Side chains for a minibinder against a Bacteroidota RNA-binding protein

A phenylalanine on a beta strand marks the site studied here, on an RNA-binding protein from Bacteroidota. Leucines and isoleucines keep its ring company, along with several glutamates and lysines.

The target sequence, possibly a single domain of the protein: MNKTISFNLQNKFIELNKLLKVLSLVETGGQANKLISEGLIEYNGKIETRKRLKVKKGDNIVFGNIIISVL

The 74-residue helical minibinder started as: MSSLEQFRALARKYSSPDLSDEEREEFVKRALEIMKGSSSKRLRQIYELLKSIKETPEEIIRSYRALKFLIRSQ

This is the structural model for those sequences.
Amino acid sequence: MNKTISFNLQNKFIELNKLLKVLSLVETGGQANKLISEGLIEYNGKIETRKRLKVKKGDNIVFGNIIISVL
Amino acid sequence: MSSLEQFRALARKYSSPDLSDEEREEFVKRALEIMKGSSSKRLRQIYELLKSIKETPEEIIRSYRALKFLIRSQ
């Protein structure tokens, strides 16, 4: 079973790399950027490599088997 | 031995590019146990998110790649 985190988006969007840092899945923005560029992140079911992708309410992000539901 | 030293040792033991599915699964299991005992709150939180995974071969590969990245980033 995958584990789900809910993230409550306060603005119109959050950049993908900042999202990973805010959720403490990485320590630094550089680590987030590298994680994304290595194809370890799925965005709404597809591998995503755009580090500054604008993530919006209703989006799902997957890292390993961790699911991030953006609310 | 610190969690960082344990991660380094684990990465060396499983460094081959030709790991079997069974070896990848063992890597994932060991990495999660090291995270459980880590002084790092971030790593313990990641352990809590992943500890009850049923893993198909695809899920094992995804966990393996993610955990390998996290260990390498320490």
């Amino acid at each position: 079973m995958n584990k789900t985190i809910s993230f409550n988006l306060q603005n119109k969007f959050i950049e993908l790399n900042k999202l990973l840092k805010v959720l403490s899945l990485v320590e630094t923005g550089g680590q987030a950027n590298k994680l994304i560029s290595e194809g370890l992140i799925e965005y709404n079911g597809k591998i995503e490599t755009r580090k500054r992708l604008k993530v919006k309410k209703g989006d799902n992000i997957v890292f390993g088997n961790i699911i991030i539901s953006v609310l | 031995m610190s969690s960082l030293e344990q991660f380094r040792a684990l990465a060396r033991k499983y460094s081959s590019p030709d790991l079997s599915d069974e070896e990848r699964e063992e890597f994932v299991k060991r990495a999660l146990e090291i995270m459980k005992g880590s002084s790092s709150k971030r790593l313990r939180q990641i352990y809590e998110l992943l500890k009850s995974i049923k893993e198909t071969p695809e899920e094992i590969i995804r966990s393996y790649r993610a955990l390998k990245f996290l260990i390498r980033s320490q």

All structures and binding changes were computed, and none was confirmed by measurement. Each variant was built on the best design so far, called the template. Residues belong to the binder unless identified as the target's.

Ala66→Trp pushed predicted binding downward. The alanine, in helix 4, had rested against target Phe63. The variant could not be placed reliably on the target, perhaps because an indole ring needed more room than a methyl group left behind.

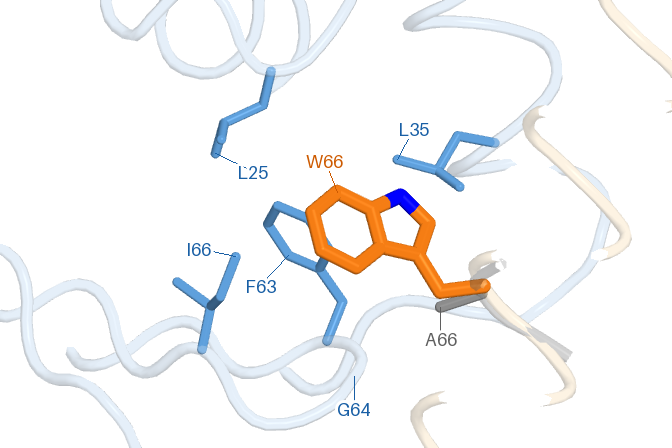
Ala66→Trp near target Leu35 and Phe63, with the old side chain gray, the new one orange and target residues blue. Only one of the repeated predictions is pictured each time, with dashes for its possible hydrogen bonds; the text follows the consensus of the predictions, so the two can differ.

Given Arg42→Leu/Leu49→Asn/Arg72→Leu, much weaker binding was expected. Arg42 in helix 3 and Arg72 in helix 4 had formed salt bridges with target Glu27 and Glu38, respectively, while Leu49 in helix 3 lay against target Lys3, Ile5 and Ile66. No dependable complex emerged, and lost charge could not be separated from lost hydrophobic packing.

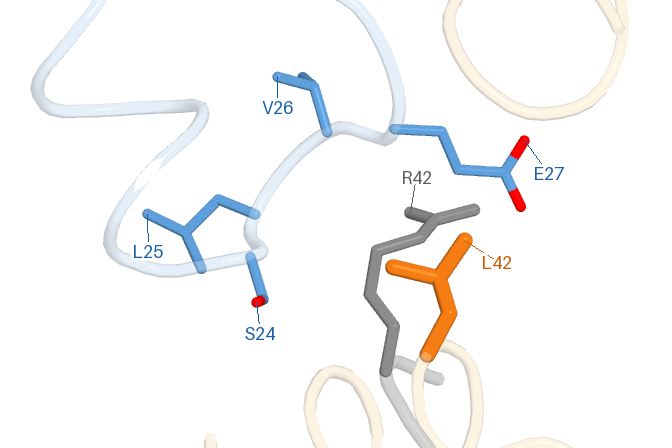
Arg42→Leu, overlaid on the template's pose beside target Ser24 through Glu27.

In silico, the affinity of Ser52→Val fell far below the template's. This loop serine had only grazed target Met1, and the variant's placement was uncertain, so the contacts did not explain the drop.

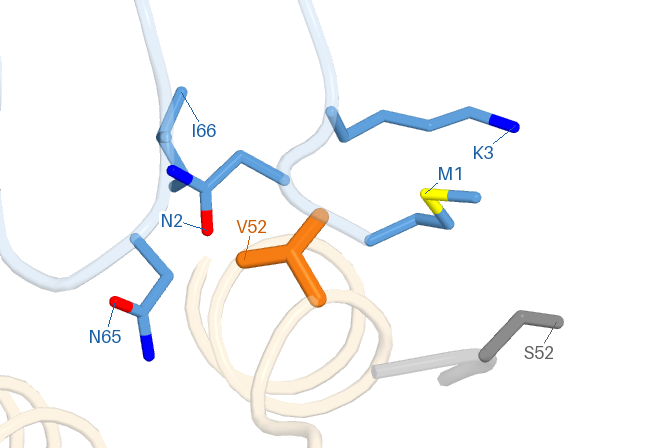
Ser52→Val, overlaid on the template's pose near target Met1, Asn2 and Asn65.

The Arg42→Thr variant's predicted affinity decreased sharply. Besides pairing with target Glu27, the arginine had touched target Ser24 and hydrogen-bonded to the backbone of target Leu25. Short, uncharged threonine probably could not do the same, though no trustworthy complex was available to check.

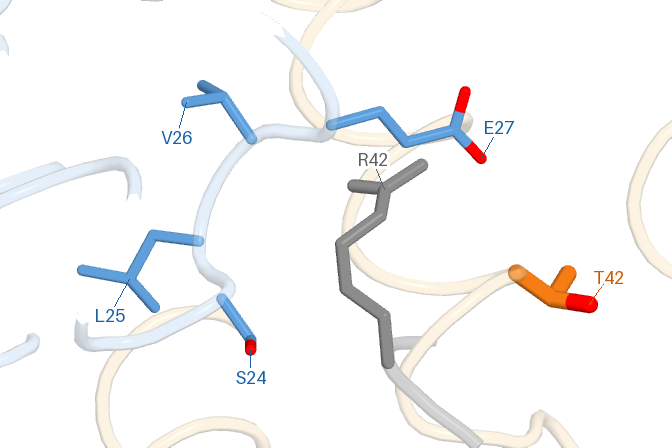
Arg42→Thr, overlaid on the template's pose beside target Ser24, Leu25 and Glu27.

Arg42→Thr/Lys54→Ala/Glu59→Ser drove modelled binding steeply down and left the docking unresolved. Lys54, in the loop, had no lasting target contact, while Glu59 in helix 4 had a backbone hydrogen bond with target Asn65. Losing Arg42 may have been enough to explain the result.

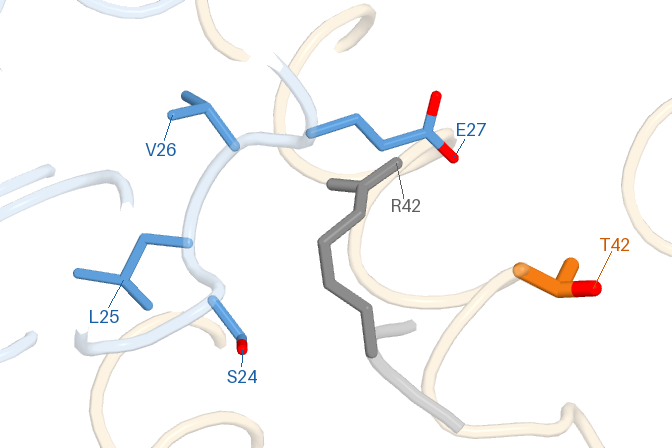
Arg42→Thr from this variant, superimposed on the template's pose near target Ser24 through Glu27.

With Glu25→Leu/Ser52→Val/Ser73→Val, binding was expected to improve, and this became the template. At the end of helix 4, Val73 packed against target Gln31 and made a backbone hydrogen bond with it, where serine had only brushed past. Val52 lightly touched target Met1 and Asn65, position 25 in helix 2 stayed off the interface, and Glu59 lost its bond to target Asn65. Since Val52 alone had fared badly, one or both companions apparently compensated or changed its effect.

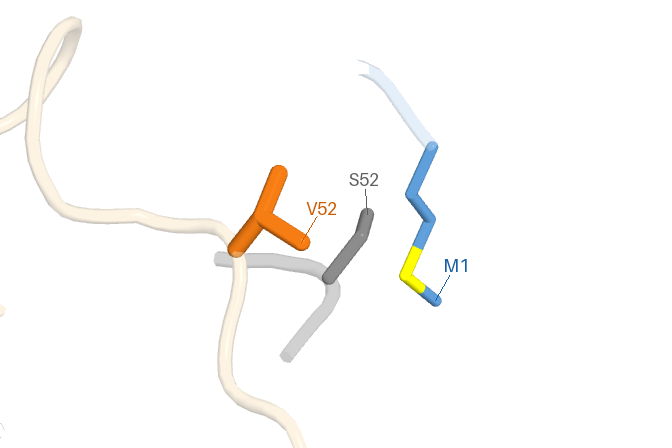
Ser52→Val beside target Met1.

The computed affinity of Ile46→Met declined relative to this new template. Isoleucine, in helix 3, had sat against target Leu25, whereas methionine merely skimmed target Ser24 and Leu25. Val73 also lost its hydrogen bond to target Gln31. A branched side chain may have filled this spot better than a flexible one.

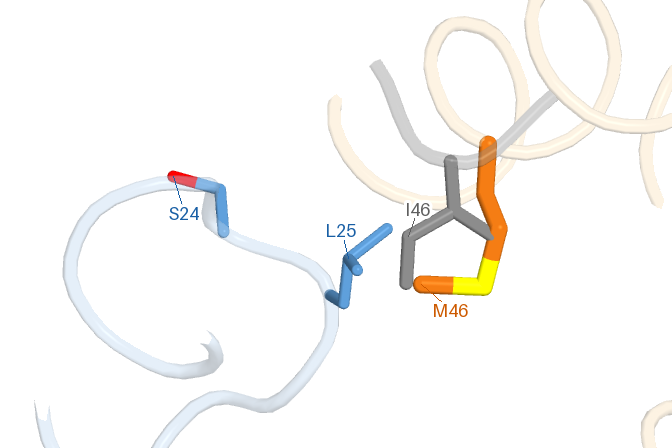
Ile46→Met beside target Ser24 and Leu25.

Arg42→Thr, applied to the current template, greatly reduced predicted engagement. The arginine's packing and salt bridge with target Glu27 gave way to an ill-defined complex, again suggesting that threonine lacked the reach or charge.

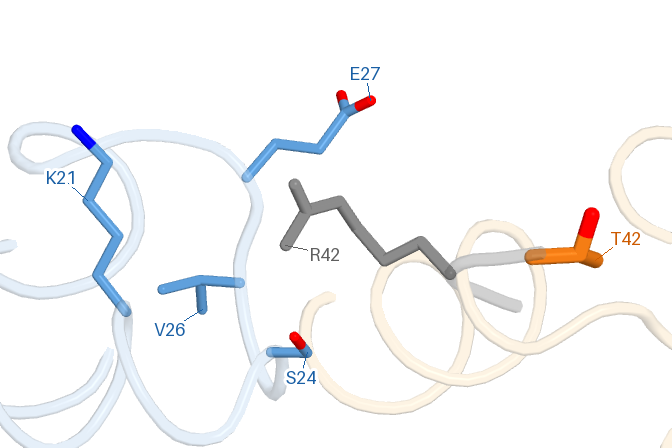
Arg42→Thr, overlaid on the template's pose near target Lys21, Ser24 and Glu27.

For Lys54→Thr/Arg65→Asn/Val73→Gly, modelled affinity dropped heavily, with no settled binding arrangement. Lys54 had grazed target Asn65, Arg65 in helix 4 had leaned on target Leu40, and Val73 had engaged target Gln31. All the replacements were smaller and plausibly gave up packing, but none was tested alone.

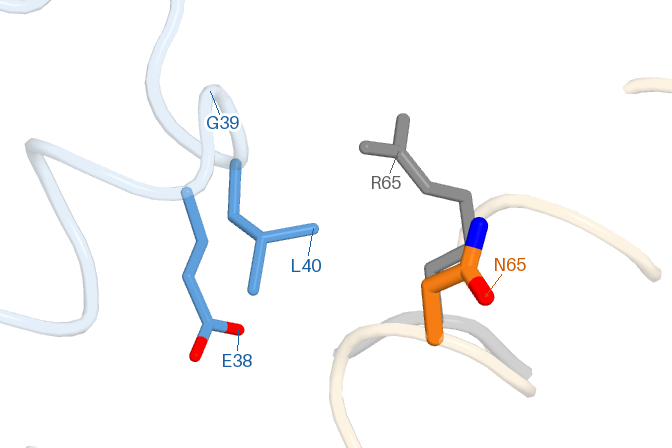
Arg65→Asn beside target Glu38, Gly39 and Leu40.

Phe69→Tyr pushed predicted binding far downward. The phenylalanine, in helix 4, had nestled among target Lys34, Leu35, Glu38 and Leu40. Tyrosine adds only a hydroxyl, but that group needs space and is costly to bury without a hydrogen-bond partner. Either problem could explain why no convincing complex formed.

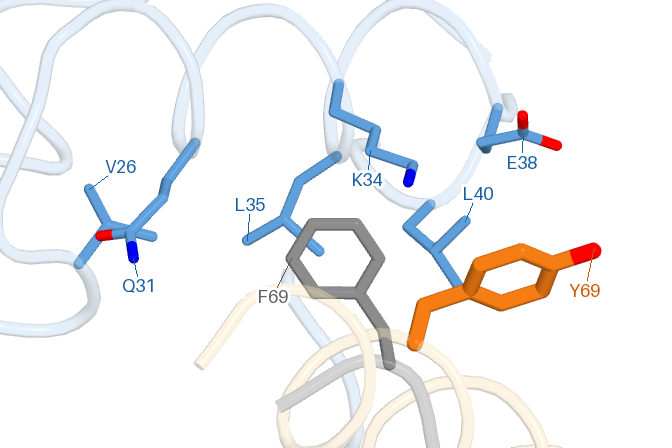
Phe69→Tyr among target Lys34, Leu35, Glu38 and Leu40.

Given Phe7→Leu, much stronger binding was expected, and the mutation joined the template. Neither side chain at this helix 1 position steadily contacted the target. Elsewhere, Arg42 gained hydrogen bonds to the backbone of target Ser24 and Leu25 but lost its salt bridge with target Glu27. Lys54 settled against target Met1, and Leu49 left target Ile5. The effect was presumably indirect, perhaps through repacking of the binder's helices.

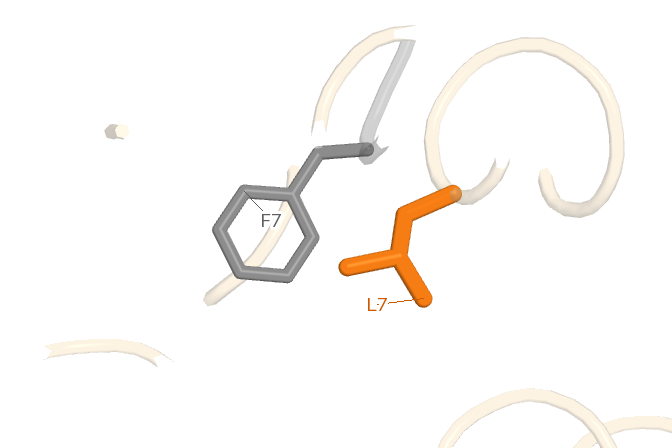
Phe7→Leu, with no target residue near enough to draw.

In silico, Val52→Tyr/Arg62→Leu/Phe69→Tyr bound far more weakly than the template and lacked a clear orientation. Val52 had packed against target Met1 and made a backbone hydrogen bond with target Asn65. Arg62, in helix 4, had formed a salt bridge with target Glu42 and touched target Gly64. Leucine could not supply that charge, although Tyr69 had already been costly alone.

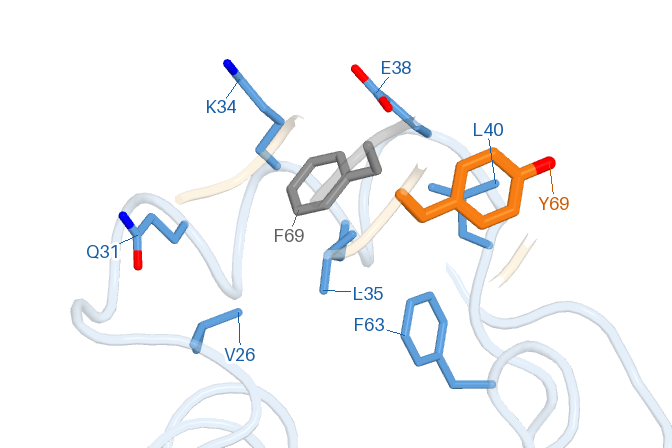
Phe69→Tyr near target Leu35, Leu40 and Phe63.

Predicted affinity for Arg42→Thr/Val52→Ile/Val73→Thr decreased greatly. Isoleucine added bulk beside target Met1, and threonine put a hydroxyl beside target Gln31, but their contacts could not be established. Removing Arg42, with its bonds to the target backbone, was the likeliest cause given the earlier single mutations.

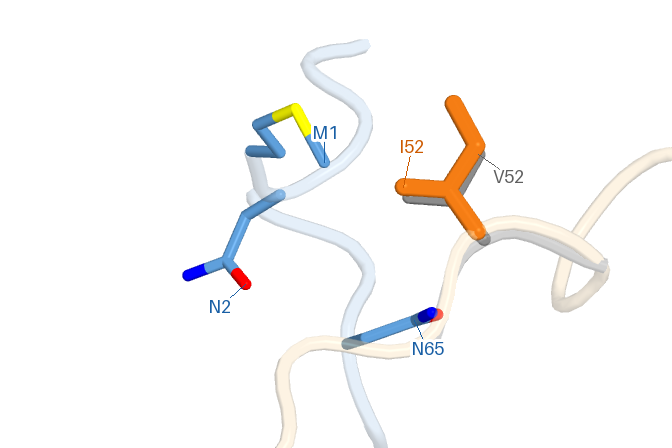
Val52→Ile near target Met1, Asn2 and Asn65.

Glu48→Trp sent computed binding sharply down. The glutamate, in helix 3, had made only glancing contact with target Lys3, and the variant did not dock convincingly. So slight a contact offered little explanation.

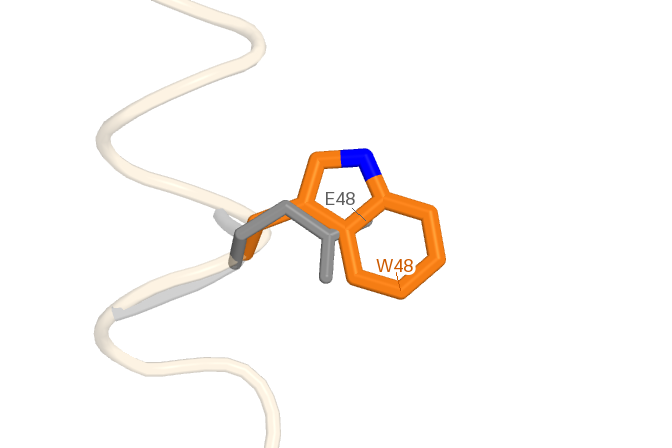
Glu48→Trp, with no target residue within drawing distance.

With Leu50→His, binding was expected to improve, and the histidine was carried forward. Leucine, in helix 3, had touched target Ile66 and made a backbone hydrogen bond with target Asn65. Histidine lost that bond but packed against both Ile66 and Phe63 of the target, while the binder's Ser63 gained a hydrogen bond to target Asn65. The flat imidazole ring may have suited an aromatic neighbour next to a polar loop.

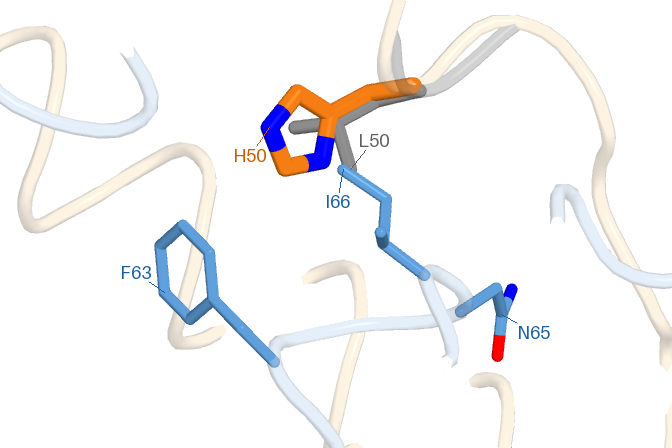
Leu50→His beside target Phe63, Asn65 and Ile66.

The modelled affinity of Arg42→Ile/Gln45→Thr/Ile60→Val fell far short of the template's, and its position on the target was unclear. Gln45 in helix 3 had just brushed target Ser24, and Ile60 in helix 4 had no persistent target contact. Suspicion therefore fell on Ile42, whose side chain could not hydrogen-bond to the target backbone.

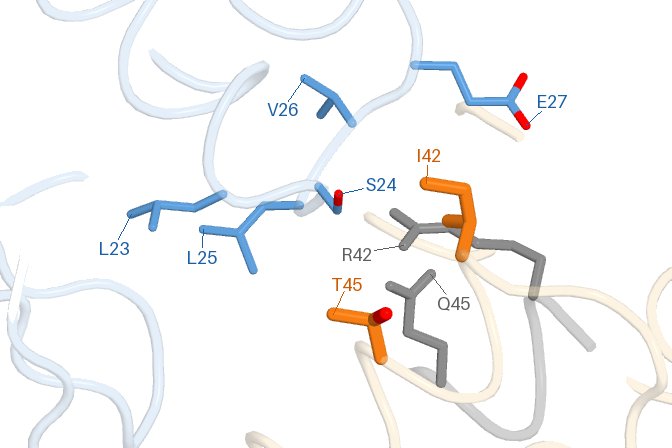
Arg42→Ile and Gln45→Thr beside target Leu23 through Glu27.

Gln45→Asn/Val52→Lys/Phe69→Tyr strongly reduced predicted engagement and yielded no reliable complex. It shortened a side chain near target Ser24 and put a charge where valine had rested on target Met1 and Asn2. With the unfavorable Tyr69 also present, neither change could be judged separately.

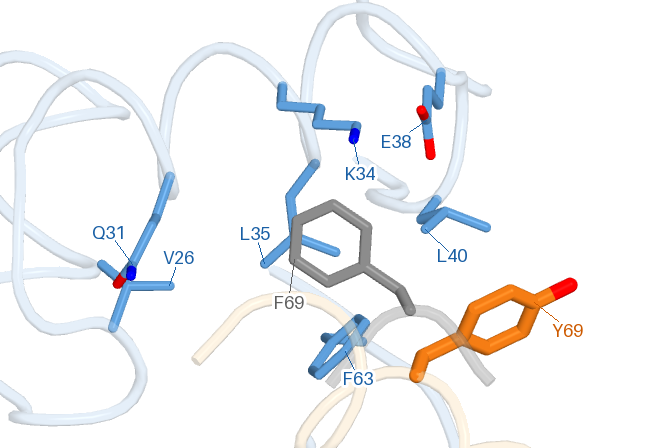
Phe69→Tyr with target Lys34, Leu35, Glu38 and Phe63.

The Arg42→Asn/Glu59→Leu/Val73→Asn variant's computed affinity decreased steeply. Asn42 hydrogen-bonded to target Glu27 but lacked arginine's bonds to the backbone of target Ser24 and Leu25. Asn73 exchanged packing on target Gln31 for a backbone hydrogen bond, and position 59 still only grazed target Asn2 and Asn65. The new polar contacts apparently did not make up for what was lost.

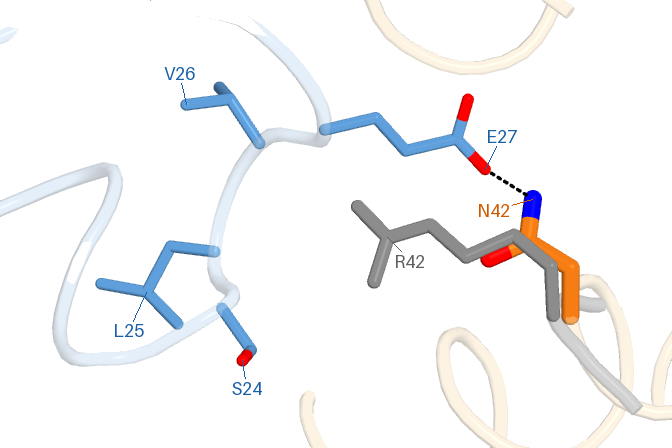
Arg42→Asn beside target Ser24, Leu25 and Glu27.

The best design overall carried Phe7→Leu/Glu25→Leu/Leu50→His/Ser52→Val/Ser73→Val. It was predicted to bind far better than the start, through a confidently modelled interface.

Its sequence was: MSSLEQLRALARKYSSPDLSDEERLEFVKRALEIMKGSSSKRLRQIYELHKVIKETPEEIIRSYRALKFLIRVQ

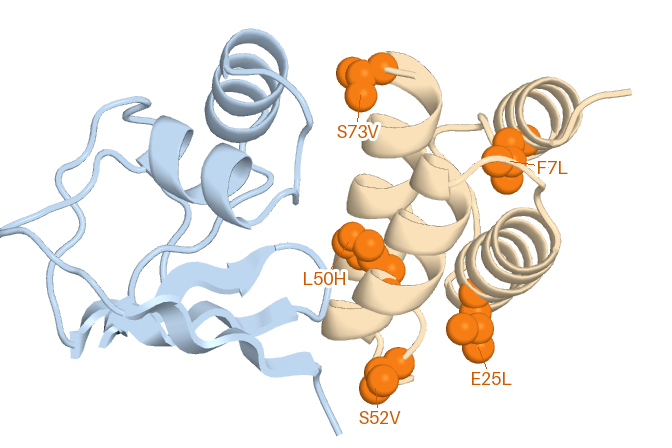
The whole final complex, with the target pale blue, the binder pale orange and side chains that differ from the start as orange spheres.

The predictions favored a closely fitted, largely hydrophobic centre. His50, a small Ala66 and Leu70 met target Phe63, Phe69 lay against target Leu35 and Leu40, and Leu49 covered target Leu25. Around that centre, they favored arginine at 42, long enough to reach the backbone of target Ser24 and Leu25. Arg62 and Arg72 paired with target Glu42 and Glu38, Arg65 bonded to the latter's backbone, and Ser63 bonded to target Asn65, though none of these was varied alone.

Valines at 52 and 73, against the target's N-terminus and Gln31, were favored as a set with Leu25, and Leu7 showed that positions off the interface also mattered. The changes to avoid, by these predictions, were shortening Arg42, adding a hydroxyl to Phe69, putting methionine at 46, placing tryptophan at 48 or 66, and introducing Val52 by itself.